# A minibinder on a PRELI/MSF1 domain

The surface covered by the binder spanned a helix bearing two tryptophans, a partly hydrophobic stretch of sheet, and a loop carrying a glycine and a histidine. It belonged to a PRELI/MSF1 domain-containing protein from Pentapetalae.

The target: MVKAYKQEYTYRHPWERVTSASWRKFADPENKRTLSHILEVDTLNHKLDSNSGKLYTTRAITIHAPGPWFVRKIIGQDICHCVESTVVDGHSRSMQLTTRNISLQKFIEVQEKIRYDPHPDNPESWTLCRQETSIQIKPLSALASMAEKVEQRCAERFVQNSAKGREVMERICKYLEAESGGISL

The starting 94-residue minibinder: PSELEKEVERNREKYERIFRALLNGEKVKLSGREMKVFLVYLYKNVSLREVMRLLDTREEIGDEEMAKYIRGVLPYKAFGDFELFLEAVERLPD

A model of the two together, with the target as the first chain:
Amino acid sequence: MVKAYKQEYTYRHPWERVTSASWRKFADPENKRTLSHILEVDTLNHKLDSNSGKLYTTRAITIHAPGPWFVRKIIGQDICHCVESTVVDGHSRSMQLTTRNISLQKFIEVQEKIRYDPHPDNPESWTLCRQETSIQIKPLSALASMAEKVEQRCAERFVQNSAKGREVMERICKYLEAESGGISL
Amino acid sequence: PSELEKEVERNREKYERIFRALLNGEKVKLSGREMKVFLVYLYKNVSLREVMRLLDTREEIGDEEMAKYIRGVLPYKAFGDFELFLEAVERLPD
Repeated sequence: MVKAYKQEYTYRHPWERVTSASWRKFADPENKRTLSHILEVDTLNHKLDSNSGKLYTTRAITIHAPGPWFVRKIIGQDICHCVESTVVDGHSRSMQLTTRNISLQKFIEVQEKIRYDPHPDNPESWTLCRQETSIQIKPLSALASMAEKVEQRCAERFVQNSAKGREVMERICKYLEAESGGISL
Repeated sequence: PSELEKEVERNREKYERIFRALLNGEKVKLSGREMKVFLVYLYKNVSLREVMRLLDTREEIGDEEMAKYIRGVLPYKAFGDFELFLEAVERLPD
């Protein structure tokens, strides 16, 4: 069964500030303490489509996600490898990130989509974040008989990690605002 | 600093004049190297909103060659990661 979680959040910051914050979210040591489940982030490539002006990026993310003892007994590891794919259109001011696990695929599929757009109520000053996370426990996996418990644990982690992510984003946006004197550079 | 950054600083007035000329609807031919330096100038010295305005001007007059280059500056400025942008610029032909 696929379970989906949706959230919206308004950043009271212009789109370009929010996109910059999103890109540098994992860089600052203080932010790494808040996001301690993120062990490593590596940019694998970036490619500009010069005709459309869309920038495509790929980052590899290593996550520490220990499960309950019964999950660890089946999976045998606490580390998950994910890929983040991003499309940024600077002219239309749209950014979408899609993150998927590439390890543990025989047990679980997790996909997270985050989209940043200028907020319709105040497009020059605010940014609308829409987030959707889907979780599928593989029906033929050893985890299938425990799918409800695993999904509940994942839901709890989703809520916690979403809140931590927003905290980091707000902190970076505030820093960028002060650095520019309150004007986006 | 990269060689492109140094070249921007040594020729700041030249590239500012090019920027202003393009905003006024003029067409300006740049060599491959001059284009690279101009793109770095736009990244470092021109706000994202002003780069968007420049792009709109280029599209309005049908200067598609210039528009293609300028269009690419926008997403890299949105990320705010200059080294990533510099990698992309250095891939362009001289």

All structures and binding outcomes here were computed, and none was measured. Throughout, the swapped residues are the binder's, and the partners they touch are the target's.

## Binder helices 3 and 4

The first design swapped Leu48 to Phe and Pro75 to Gly. Leu48 had grazed Glu16 and Leu185, while Pro75 rested on target Leu55 and Val88. Following these swaps, predicted binding was enhanced, and this became the running best. Phe48 lay against Trp15, Glu16, Gly90 and Arg93, perhaps outweighing the packing lost at position 75.

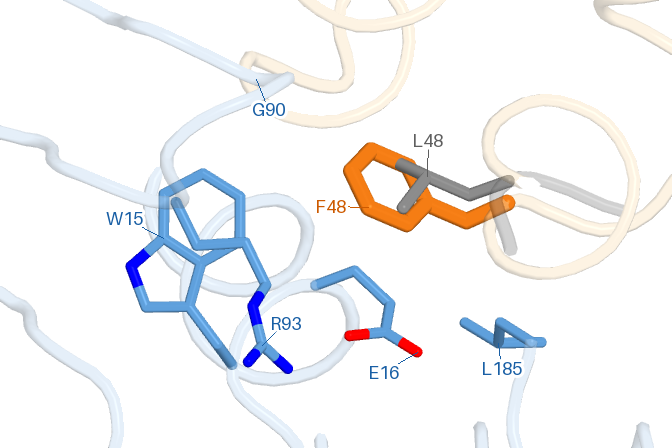
Leu48 to Phe, with the old side chain gray, the new one orange, and target residues including Trp15 and Arg93 blue. In every panel, a dashed line is a polar contact in that particular model; the description keeps to bonds found in a majority of the models.

Next came Arg49 to Leu, Asp56 to Glu and Tyr76 to Gln. Arg49 had formed salt bridges with Glu16 and Glu124, Asp56 brushed His91, and Tyr76 hydrogen-bonded to His46. Under these swaps, modelled binding was far worse. No reliable placement emerged, possibly because charge pairing and an aromatic ring vanished together.

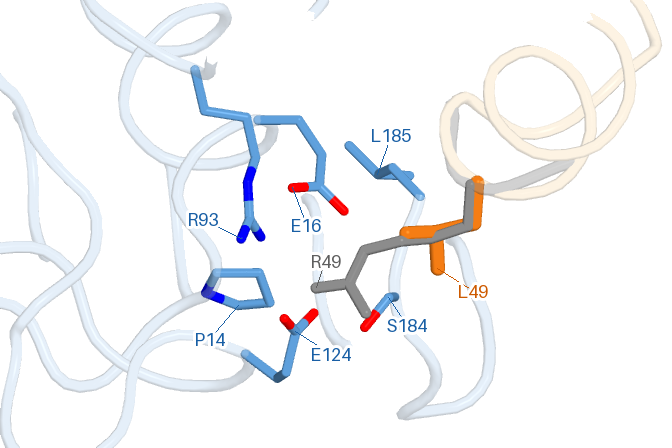
Arg49 to Leu, overlaid on the earlier pose, near target Glu16 and Glu124.

Leu74 to Met and Ala78 to Met followed. Leu74 had covered Gly90 and His91, while Ala78 touched Trp15 and its backbone hydrogen-bonded to Thr19 and Ser20. Against the running best, predicted binding was much weaker. The binding position became uncertain, and methionine may have crowded that close backbone approach.

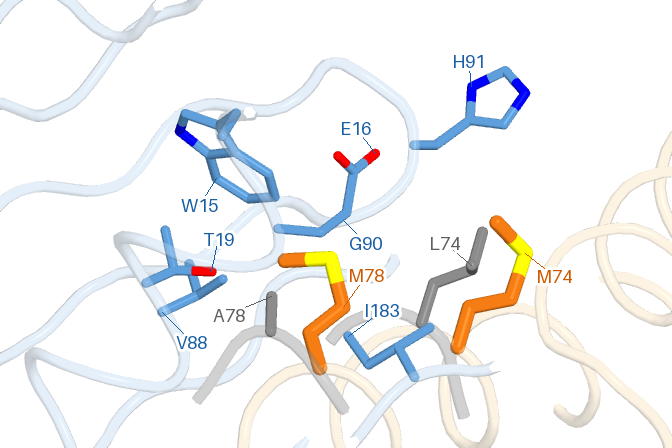
Ala78 to Met and Leu74 to Met beside target Trp15, Thr19 and His91.

## Helix 5 and the wider binding face

Ala78 to Arg came with Leu84 to His, changing residues that lay on Trp15 and on Thr43 and His46, respectively. The variant's computed affinity decreased sharply. It had no dependable pose, and these more polar side chains plausibly suited the packed sites poorly.

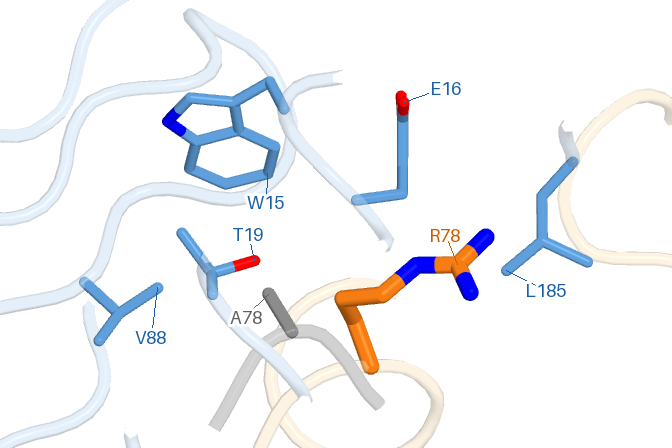
Ala78 to Arg near target Trp15, Thr19 and Val88.

Another design swapped Phe48 to Ile, Glu87 to Lys and Arg91 to Gln. Phe48 had covered the Trp15 patch, Glu87 hydrogen-bonded to His46, and Arg91 skimmed that histidine. The model suggested that affinity ended far lower than before. Without a trustworthy complex, losing the ring or the hydrogen bond was only a possible explanation.

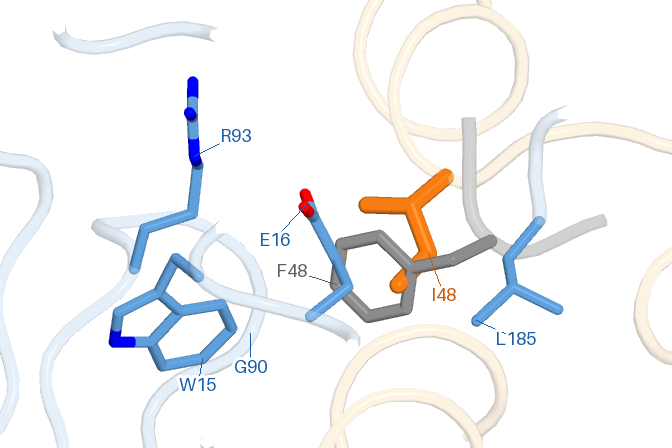
Phe48 to Ile beside target Trp15, Glu16 and Arg93.

Arg49 to Ile, Leu55 to Trp and Asp81 to Trp replaced the binder's partners for Glu124, His91 and Trp23, respectively. Computed against the running best, the outcome was strongly negative for binding. No convincing arrangement appeared, perhaps because two bulky rings arrived as the salt bridges left.

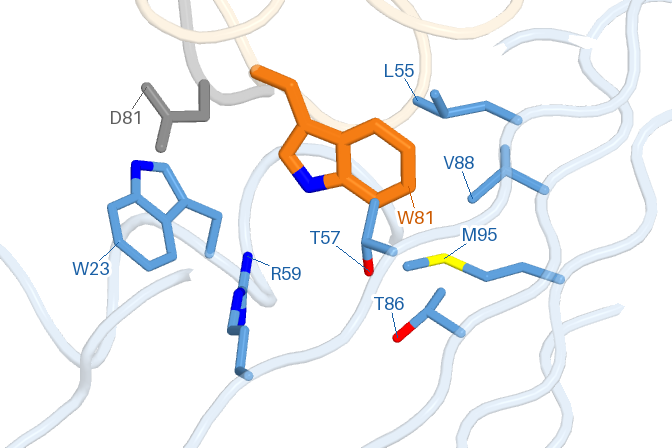
Asp81 to Trp, overlaid on the earlier pose, near target Trp23.

## The target's sheet and His91 loop

Met52 to Leu accompanied Phe79 to Pro. Met52 had touched His91, and Phe79 lay across the sheet, including target Leu55, Thr57 and Val88. Following these swaps, predicted binding was greatly reduced. The pose was unresolved, but proline lacks a backbone NH and may have distorted helix 4.

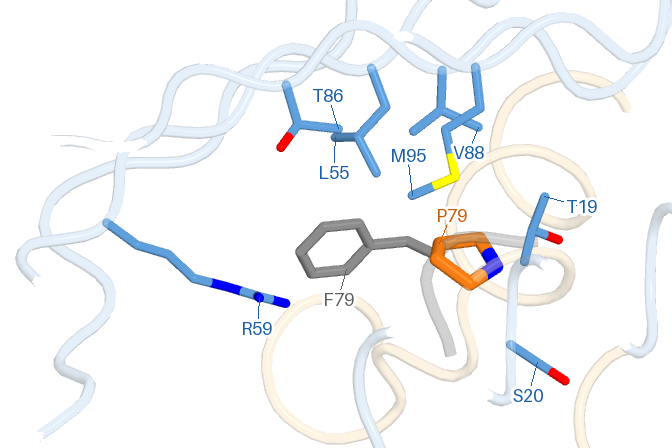
Phe79 to Pro, overlaid on the earlier pose, near target Leu55 and Val88.

Then came Phe48 to Met, Met52 to Glu and Arg71 to His, at residues that had touched the Trp15 patch, His91 and Gly53, respectively. Under these swaps, expected binding was much worse. The binder could not be placed reliably, so contacts offered no explanation.

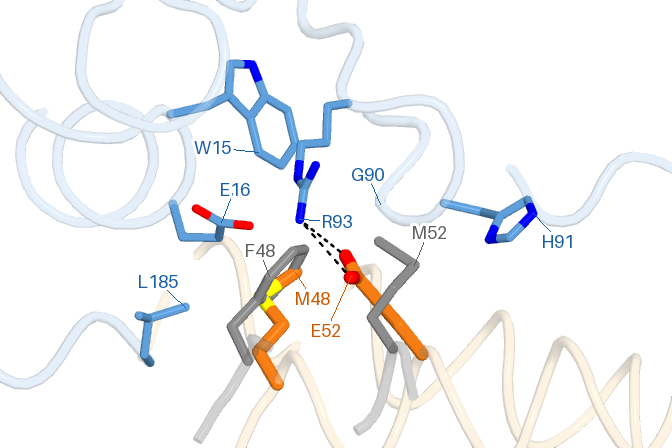
Phe48 to Met and Met52 to Glu near target Trp15, His91 and Arg93.

The next design swapped Leu55 to Ala, Lys68 to Arg and Phe79 to Leu. Binder Leu55 had leaned on His91, Lys68 hydrogen-bonded to Asn51, and Phe79 covered the sheet. Against the running best, predicted binding was far stronger, and all three swaps were carried forward.

Leu79 nestled against Trp23 and target Leu55, while Ala55 and Arg68 made only glancing contact. Binder Asp56 gained a hydrogen bond to His91, and Arg71 shifted onto that histidine. The smaller side chains may have let the helices settle better, though no swap was tested alone.

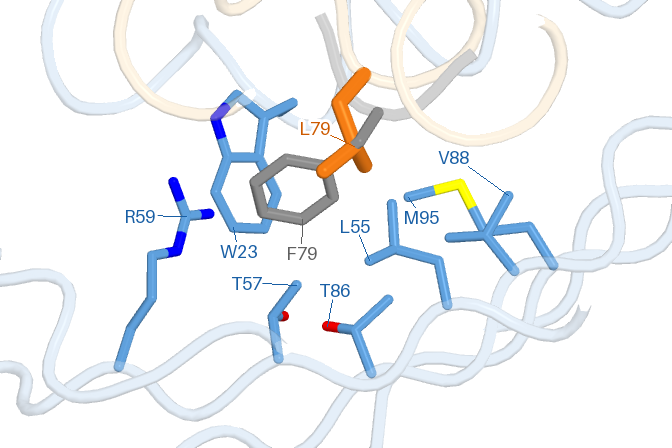
Phe79 to Leu beside target Trp23, Leu55 and Val88.

## Around target Trp15 and Trp23

Ala78 to Thr was paired with Leu84 to His. Ala78 had held its backbone against Thr19 and Ser20, and Leu84 touched Trp23, Thr43 and His46. This variant's predicted affinity decreased steeply. No credible pose remained, suggesting crowding at 78, poorer hydrophobic packing at 84, or both.

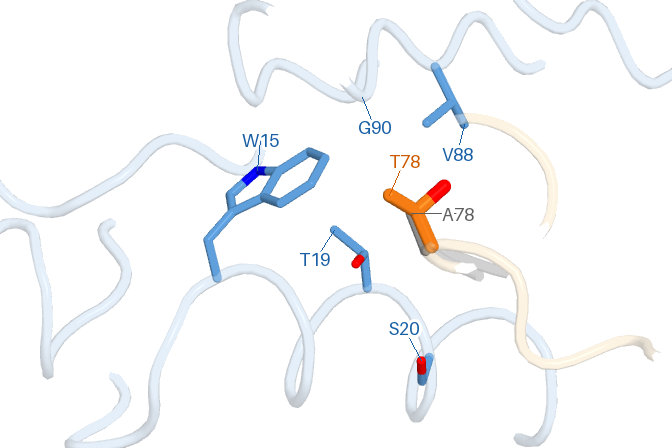
Ala78 to Thr near target Trp15, Thr19 and Ser20.

Phe48 to Trp, Leu74 to Phe and Leu79 to Val altered residues resting on the Trp15 patch, the His91 loop and Trp23, respectively. The model put affinity far lower than before. Trp48 hydrogen-bonded to Glu16 but left Trp15, Phe74 traded His91 for Trp15, and Val79 kept leucine's partners. Binder Met52 lost His91 and Arg93, so the larger rings may have disturbed packing along the loop.

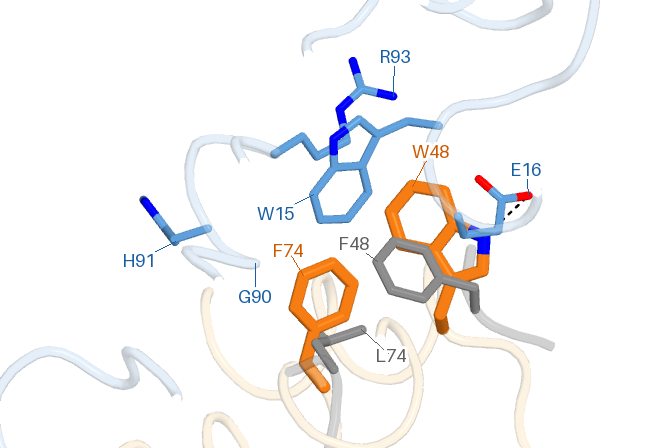
Phe48 to Trp and Leu74 to Phe beside target Trp15, Glu16 and His91.

Phe48 to Leu came with Glu59 to Lys. The ring had spanned Trp15, Glu16, Gly90 and Arg93, whereas Glu59 scarcely reached His91. The computed outcome against the running best was heavily negative for binding. Binder Leu48 made only a backbone hydrogen bond to Leu185, and Lys59 found no lasting partner, making lost ring packing the likelier cause.

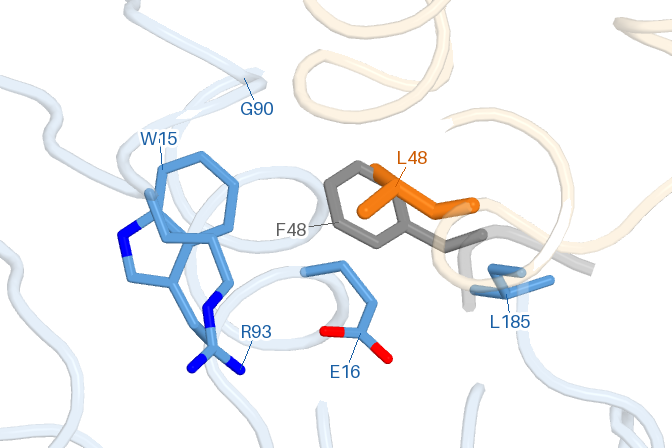
Phe48 to Leu near target Trp15, Arg93 and Leu185.

Gly75 to Leu and Ala88 to Lys enlarged two small residues. Gly75 had lightly touched target Leu55, Val88 and Gly90, and Ala88 grazed His46. Following these swaps, modelled binding was severely reduced. The complex was uncertain, but leucine may have pushed helix 4 off the sheet.

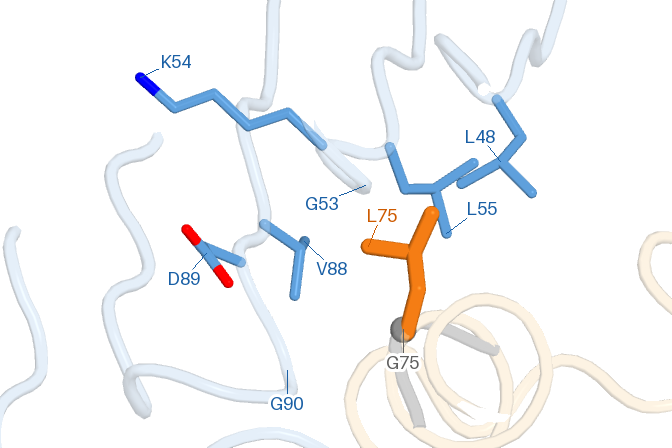
Gly75 to Leu, overlaid on the earlier pose, near target Leu55, Val88 and Gly90.

Another design swapped Arg49, Leu79 and Asp81 each to Tyr. Arg49 had hydrogen-bonded to the Glu124 backbone, and the other two touched Trp23, Asp81 with a hydrogen bond. Under these swaps, predicted binding was far worse. Tyr79 also reached Thr57 and Met95, but Tyr49 had no stable partner and Tyr81 met Trp23 without hydrogen bonding. The extra packing apparently could not repay the lost polar contacts.

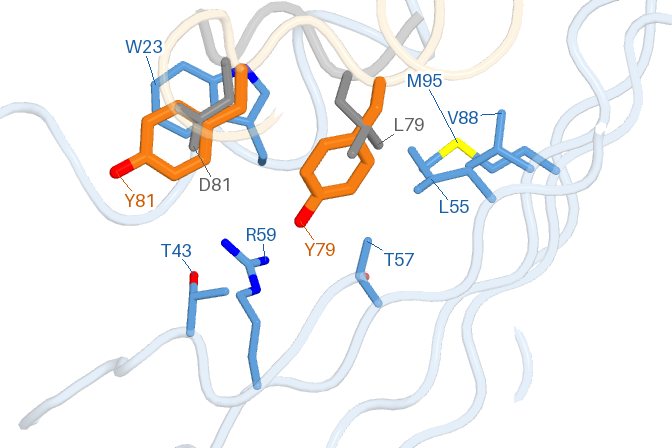
Leu79 to Tyr and Asp81 to Tyr beside target Trp23, Thr57 and Met95.

Ala78 to Val and Leu79 to Ile changed neighbours that lay against the target's helix, with Leu79 also on target Leu55. Against the running best, computed binding was much weaker. Ile79 kept leucine's partners, while Val78 touched Trp15, Thr19 and Val88 but lost the backbone hydrogen bonds to Thr19 and Ser20. Its branched side chain probably held the backbone away.

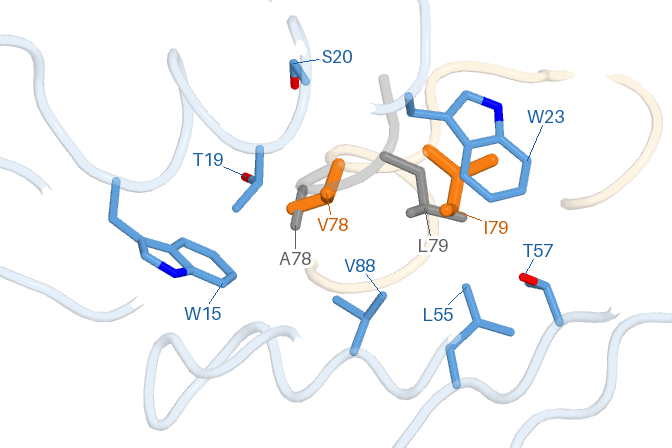
Ala78 to Val and Leu79 to Ile near target Thr19, Ser20 and Trp23.

## The whole interface

The best design overall combined Leu48 to Phe, Leu55 to Ala, Lys68 to Arg, Pro75 to Gly and Phe79 to Leu. It was predicted to bind far better than the start, with a confidently modelled interface.

Its sequence: PSELEKEVERNREKYERIFRALLNGEKVKLSGREMKVFLVYLYKNVSFREVMRLADTREEIGDEEMARYIRGVLGYKALGDFELFLEAVERLPD

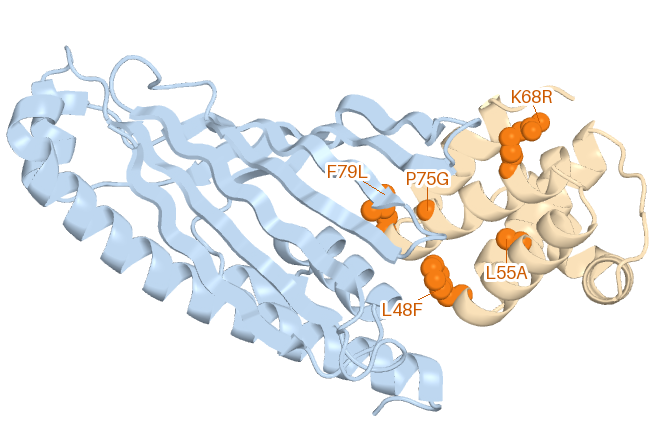
The final complex, with the target pale blue, the binder pale orange, and side chains differing from the start as orange spheres.

Because swaps always came in groups, the lessons for single positions remained inferences. The predictions favored a closely fitted hydrophobic centre on the binder: phenylalanine at 48 against Trp15, leucine at 79 against Trp23 and target Leu55, and Met52 and Leu74 on the His91 loop. They favored tiny residues at 75 and 78, where helix 4 approached the target closely.

Around that centre, the favored design kept binder Arg49 by Glu124, Asp56 by His91, Asp81 by Trp23, and Tyr76, Leu84, Glu87 and Arg91 around His46. The predictions argued against added bulk at 75 or 78, against proline, tyrosine or beta-branched residues at 79, and against trading the rim's polar contacts for hydrophobic bulk.